The target was the bacterial flagellar biosynthesis protein FlgN.

Target sequence: MKRIEPSHTTPSAIDPQRLLFLVERKKRLVDDFLEATRTAVEVDIEHDDEKNTAEFLRLVEVRESCITEINAVDRELNGTEPAGAKLSRNDAAALRAGLDRTRQNLLEAARLSRNLEDSLTLVCRRLQDRGTRSVSSARAVAGYGGGTPPPRFLDTRS

Starting minibinder sequence: DKKKLKRLRLVQIRALRQAFQLVYILFDNFDDDDLDELIEEIIEIIIKAMDDEDEKEEFLEVAEENEDVDPYEYLEALYDYFEKYPKKEKKKE

Predicted starting complex, target first:
Amino acid sequence: MKRIEPSHTTPSAIDPQRLLFLVERKKRLVDDFLEATRTAVEVDIEHDDEKNTAEFLRLVEVRESCITEINAVDRELNGTEPAGAKLSRNDAAALRAGLDRTRQNLLEAARLSRNLEDSLTLVCRRLQDRGTRSVSSARAVAGYGGGTPPPRFLDTRS
Amino acid sequence: DKKKLKRLRLVQIRALRQAFQLVYILFDNFDDDDLDELIEEIIEIIIKAMDDEDEKEEFLEVAEENEDVDPYEYLEALYDYFEKYPKKEKKKE
């Protein structure tokens, strides 16, 4: 007498070629993110005209698009069981190399993103300071009048 | 300059959000021992974007209070706090 319990599992085993493709695709998207970040660091947004600001915005949008696509790749990877994939030794080595390269480039992109944010922060502070100092009102004289001694003879001209 | 400053701060918020998402990608997809270092760098970036010492201390309190939650909630809490920056620019003198 055989007892068989039916079970329904989702298809979770990933084709080794699909796994390698997704890892390579992620690597290329990370490379594109990194290059967009490197280019953005070079754009002069402090002394820019409108063209440089538009270029900077375009690079920020490239970064955003890369992230969206990386997340899509990761959702497919996480929806599968890569540990169940039967990889040849060569395919496993290629997978590991791709993951290592992706990790290295993500780390570099994170560090360059710090440089980008530092530059933005500095430019924003300089622009804020110029806005404050370029207020042409007479506030500086009138604002201190309470403690200022009166001029020695301005009350009357003789 | 005021229009340019507001525009650049909005771009700064977008770029910082992308840096958060990058750390999130690293944390979620590769169990590497360097993730703590990357999170620390992101926190430093956020602090550097803040001018107000009271806001810096408030952010650090949020970061400390939420560091025990799962990573997605942690990053979201940090982002939500930063999205309110700069909230004190509307004062007319």

All structures and binding outcomes here were computational predictions, and none was measured.

Trial 1 made the swap D34S in the binder's helix 2, and predicted binding stayed about the same. Neither aspartate nor serine kept a lasting contact with the target. Although the binder shifted position, this charge seemed to matter little, and the starting design remained the running best.

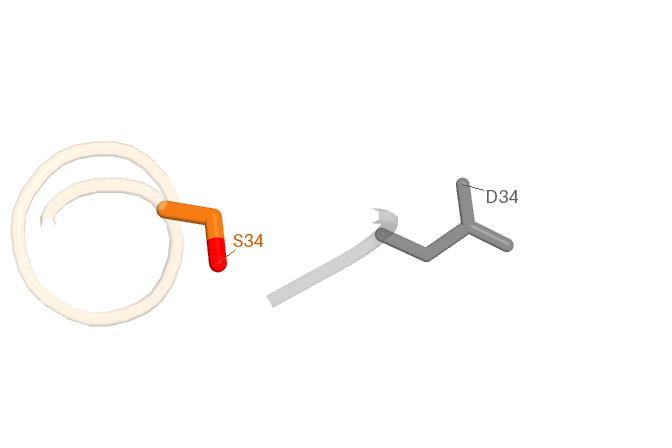
The D34S site, with the old binder laid onto the new pose and no target residue near enough to draw; close-ups show old side chains in gray, new ones in orange and target residues in blue. Throughout, dashed lines are the polar contacts of just the one model drawn; some don't hold up in repeat predictions, and the text doesn't count them.

Trial 2, K4H in helix 1, was predicted to strengthen binding. Lysine had hydrogen-bonded to the backbone of target loop residues Ile45 and Glu46, formed a salt bridge with Asp48 and leaned on Leu127. Histidine kept the Ile45 bond and rested against the target's His47 and Asp48. A compact ring may have suited this loop better than a flexible, charged chain. K4H was carried forward.

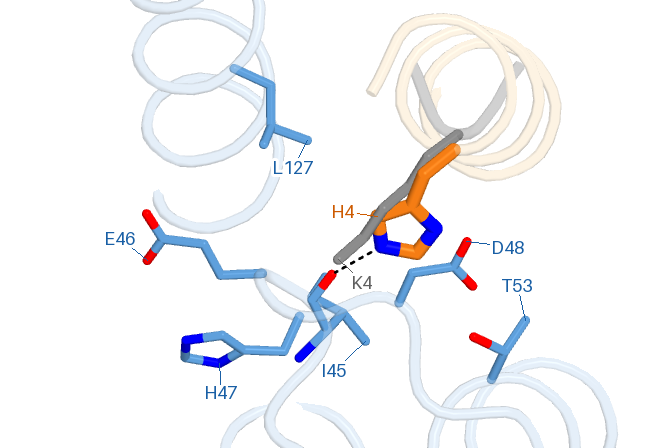
K4H beside target residues Ile45, Glu46, His47, Asp48 and Leu127.

With L5I + Q12I in trial 3, both in helix 1, the modelled interface deteriorated. Binder Leu5 had touched target Cys124, Leu127 and Gln128, whereas isoleucine reached only Leu127. At position 12, isoleucine stayed against target Leu120 and added Cys124, but lost glutamine's hydrogen bond to Thr121. Either swap could have been responsible, and neither was kept.

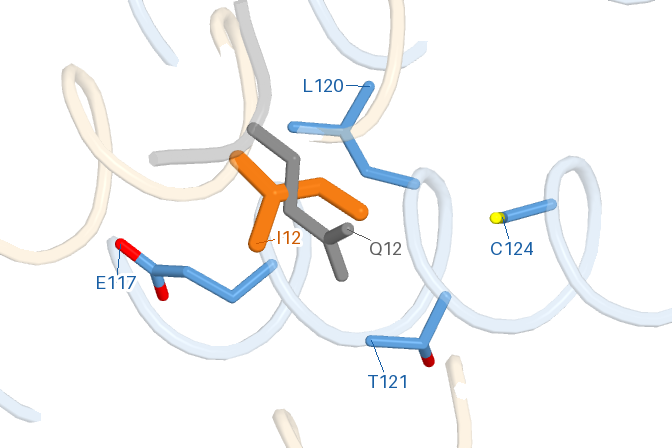
Q12I with target Glu117, Leu120, Thr121 and Cys124.

Trial 4 combined H4Y + Q12L and left predicted binding essentially unchanged. The larger tyrosine added hydrogen bonds to target Thr53 and the His47 backbone. Leucine lay against target Glu117 and Leu120 but could not bond to Thr121. A gain at one site may have offset a loss at the other, or both may have mattered little. The running best stood.

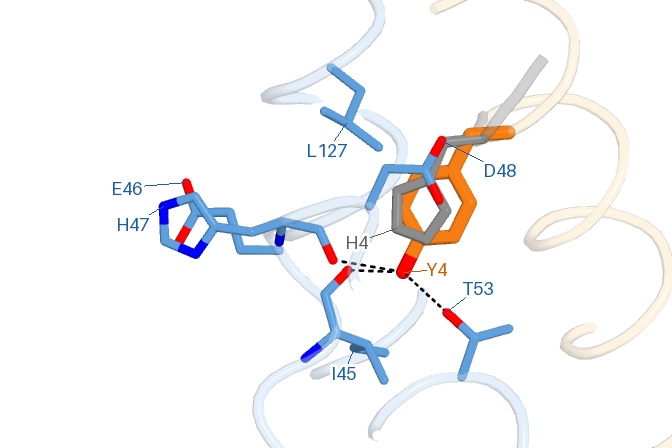
H4Y with the target's Ile45 to Asp48 loop, Thr53 and Leu127.

In trial 5, L8M in helix 1 made little difference to the modelled interface. Methionine preserved leucine's contact with target Ile45 and extended to Leu127. Either hydrophobic side chain appeared adequate here, and leucine stayed.

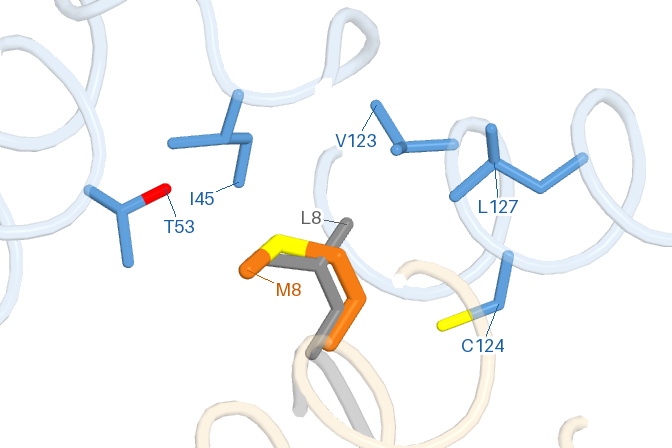
L8M among target Ile45, Thr53, Val123, Cys124 and Leu127.

Trial 6, L5S + R14Q in helix 1, was predicted to weaken binding greatly. In the running best, Leu5 sat against target Cys124, Leu127 and Gln128, while Arg14 lay on target Val60 and formed salt bridges with Glu61 and Glu64. The variant could not be placed reliably, so its contacts were unknown. Removing a hydrophobic anchor and a complementary charge together was a plausible cause, and the pair was discarded.

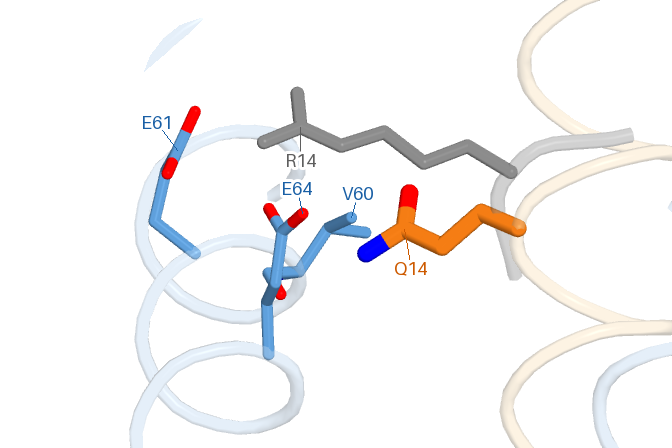
R14Q near target Val60, Glu61 and Glu64, with the variant laid onto the earlier design's pose.

Trial 7 paired V23L + E37Q, in helices 1 and 2, and the modelled interface held roughly level. Valine's faint contact with target Ala110 disappeared, as did glutamate's salt bridge with target Arg111. Both seemed dispensable, as salt bridges exposed to water often are. The swaps were not adopted.

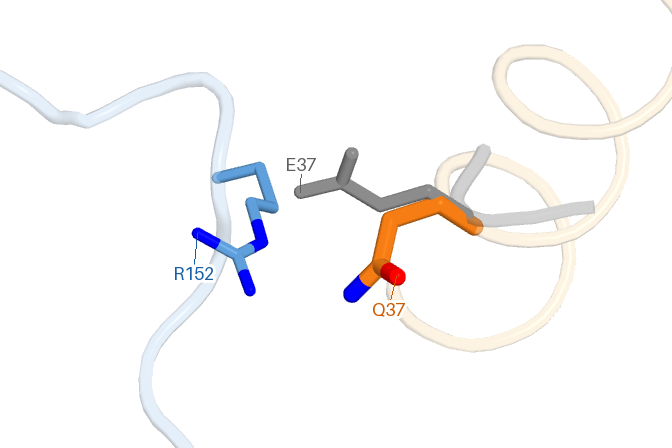
E37Q and target Arg152, with the old binder laid onto the new pose.

Predicted binding weakened in trial 8 with L8K + D32L. Lysine retained leucine's contact with target Ile45, bonded to its backbone and reached Leu127. However, the binder shifted, and its His4 moved its hydrogen bond from target Ile45 to Glu46. Position 32, in helix 2, had no stable target contact before or after. Lysine may have competed with His4 for the loop, but its effect was not isolated, and both swaps were dropped.

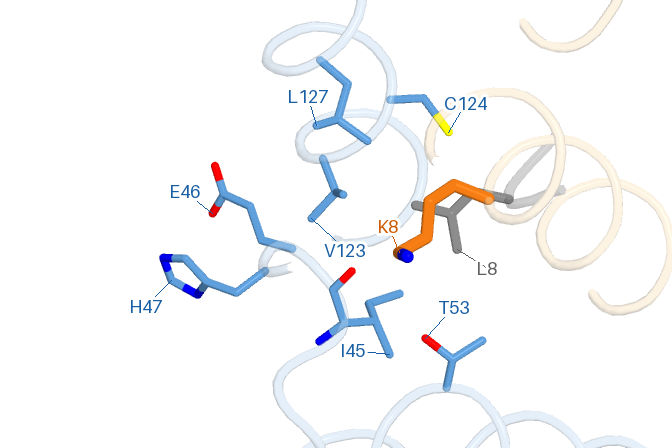
L8K with target residues including Ile45, Glu46, His47 and Leu127.

Trial 9 introduced Y24F + I45N, and the modelled interface improved. Binder position 24, in helix 1, made no consistent target contact with either ring. In helix 2, the binder's Ile45 had rested against target Arg114 and Glu117, and asparagine instead hydrogen-bonded to Glu117. A polar amide plausibly suited this charged surface better, although an indirect contribution from Y24F could not be excluded. Both entered the running best.

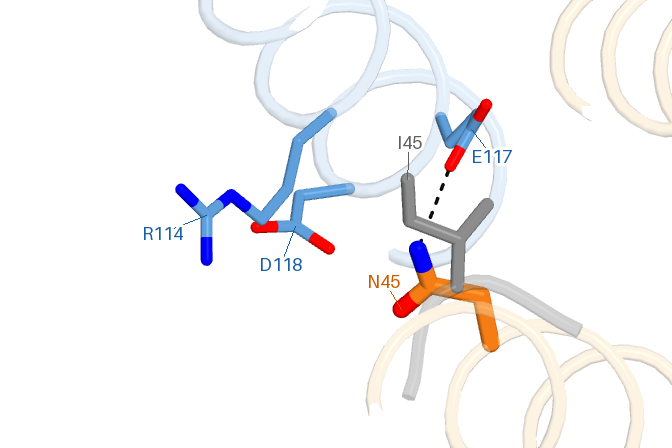
The binder's I45N with target Arg114, Glu117 and Asp118.

N29L, at the end of helix 1, brought no appreciable change in predicted binding in trial 10. Asparagine had only grazed target Arg103, whereas leucine lay against it and made a backbone hydrogen bond to it. The closer contact gave no evident advantage, so asparagine remained.

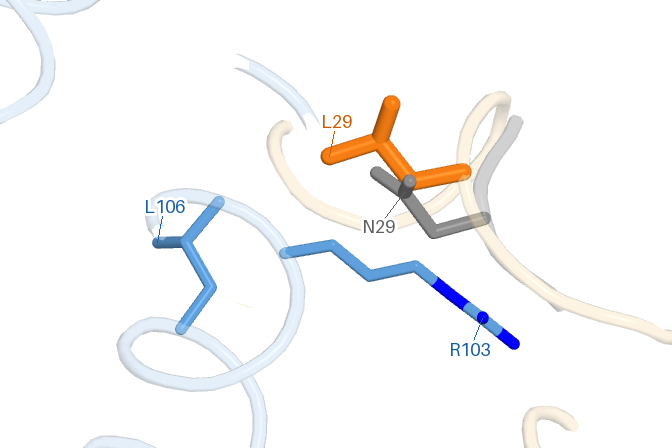
N29L beside target Arg103 and Leu106.

In trial 11, R7Q in helix 1 was predicted to strengthen binding. Arginine and glutamine both rested on target Thr53. Elsewhere, binder Asn29 gained a hydrogen bond to target Lys26, and binder Leu8 lost touch with target Ile45. These contacts did not clearly explain the gain. R7Q joined the running best.

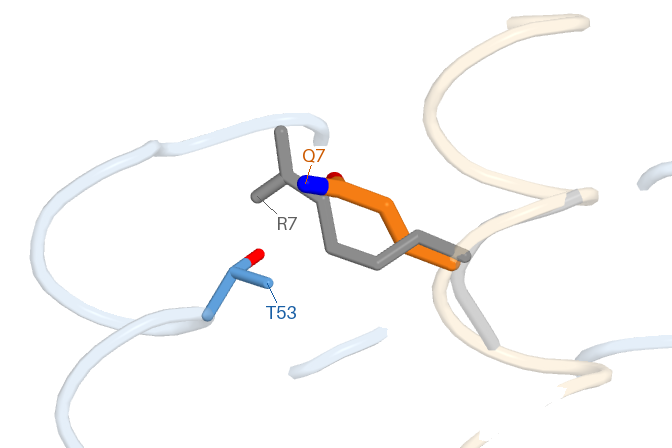
R7Q next to target Thr53.

Trial 12 tested H4Y + N45Q, and the modelled interface deteriorated. Tyrosine again added a bond to the backbone of target His47. Glutamine, one carbon longer than asparagine, bonded to target Asp118 in place of Glu117, and binder Arg14 lost its salt bridge to target Glu61. Tyrosine had now appeared in two pairs without a net benefit, but never alone, so the cost could not be assigned. Neither swap was retained.

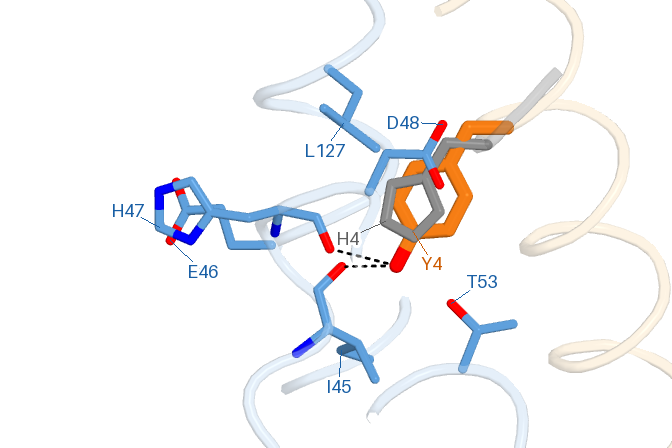
H4Y alongside target Ile45, His47, Asp48 and Leu127.

The single swap L26K in trial 13 weakened predicted binding sharply. Leucine, late in helix 1, had nestled against target Leu106 and Leu107. Lysine gave up both contacts and merely brushed the target's Lys26. This hydrophobic patch probably needed a nonpolar partner, since covering it with a charged group would strip that group of water. Leucine stayed.

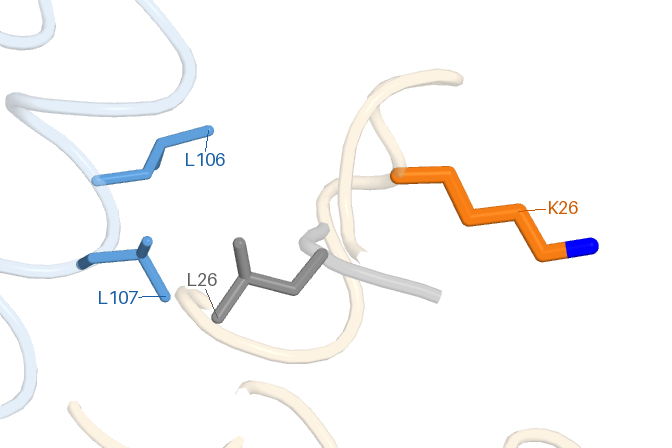
L26K with target Leu106 and Leu107.

Trial 14, R14Y + L16V in helix 1, was predicted to weaken binding. Tyrosine lost arginine's salt bridges to target Glu61 and Glu64 and scarcely reached Val60, while valine preserved leucine's contact with target Glu117. The lost charge pairing was the likelier cause, consistent with trial 6, though neither trial changed Arg14 alone. The running best was unchanged.

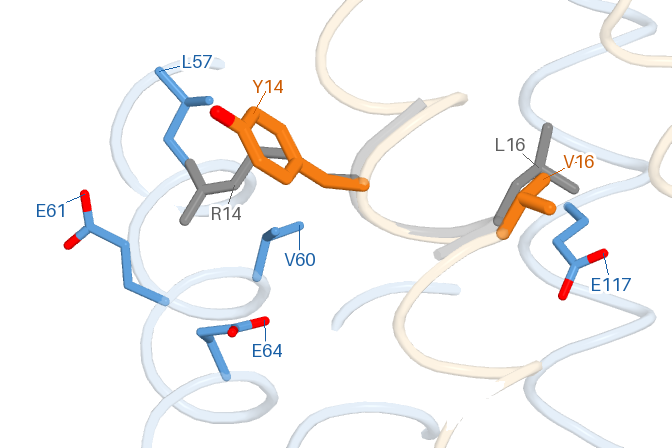
R14Y + L16V with target Leu57, Val60, Glu61, Glu64 and Glu117.

In trial 15, M50D in the loop after helix 2 made the modelled interface deteriorate severely. Methionine had only a glancing contact with target Arg125, and aspartate had no lasting one, so local contacts explained little. Elsewhere, binder Glu44, Asn45 and Leu26 lost interactions with target Arg114, Glu117 and Leu107, respectively. Methionine may have helped hold the binder's helices in place, and it was retained.

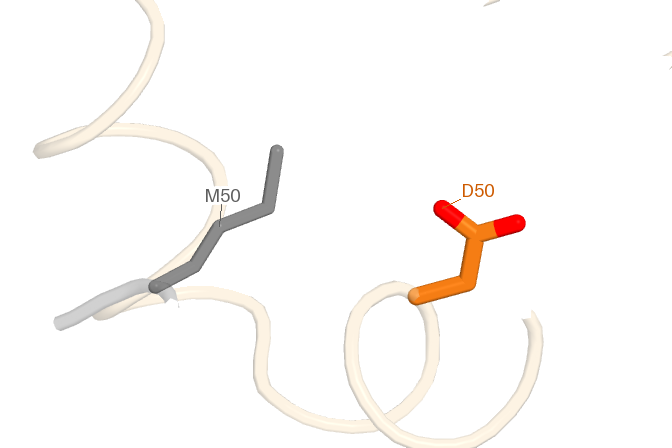
M50D, with the old binder laid onto the new pose and no target residue near enough to draw.

Trial 16 made A19S + I42L, and the modelled interface improved. In helix 1, alanine had hardly reached target Glu117, whereas serine hydrogen-bonded to both Arg114 and Glu117. In helix 2, leucine settled against target Arg114, where isoleucine had made no regular contact. Binder Glu41 and Glu44 lost their salt bridges to that arginine, suggesting that the new hydrogen bonds and packing more than compensated. Both swaps were kept, their separate contributions unknown.

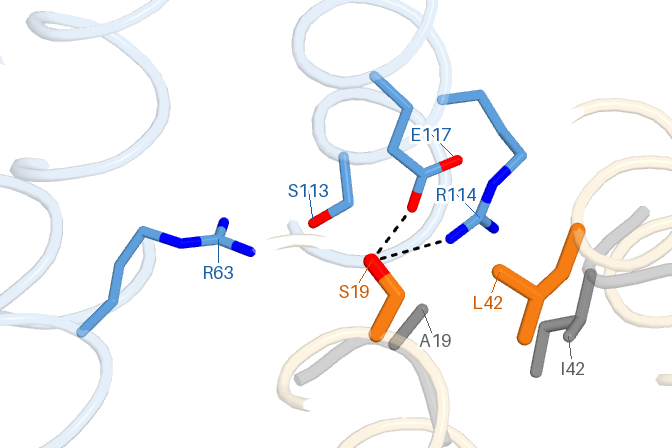
A19S + I42L with target Arg63, Ser113, Arg114 and Glu117.

The overall best design carried K4H + R7Q + A19S + Y24F + I42L + I45N. Its interface was modelled with confidence, and it was predicted to bind far better than the starting design.

Final sequence: DKKHLKQLRLVQIRALRQSFQLVFILFDNFDDDDLDELIEELIENIIKAMDDEDEKEEFLEVAEENEDVDPYEYLEALYDYFEKYPKKEKKKE

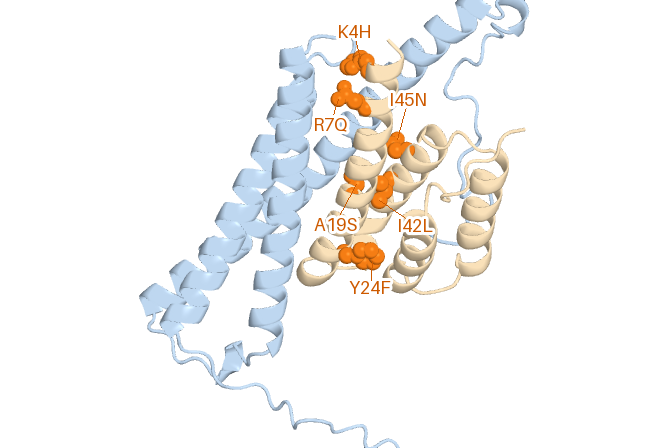
The whole final complex, with the target in pale blue, the binder in pale orange and side chains that differ from the start as orange spheres.

Against FlgN, the predictions favored a binder whose helix 1 carried most of the interface through nonpolar side chains: Leu5 against target Cys124 and Leu127, and Leu26 against target Leu106. Binder Val11, Leu22 and Ile25 extended this face but were never varied. Polar partners lay along the same helix, with His4 at the target's Ile45 to Asp48 loop, a neutral Gln7 by target Thr53, Gln12 bonding to target Thr121, and a positive Arg14 facing target Glu61 and Glu64. Around target Arg114 and Glu117, the favored designs had short hydrogen-bonding side chains at binder positions 19 and 45, with leucine at 42.

The predictions most clearly disfavored lysine in place of binder Leu26 and aspartate in place of Met50, even though the latter hardly met the target. Paired swaps also argued, less directly, against replacing binder Leu5 or Arg14, placing lysine at position 8, or lengthening Asn45 to glutamine.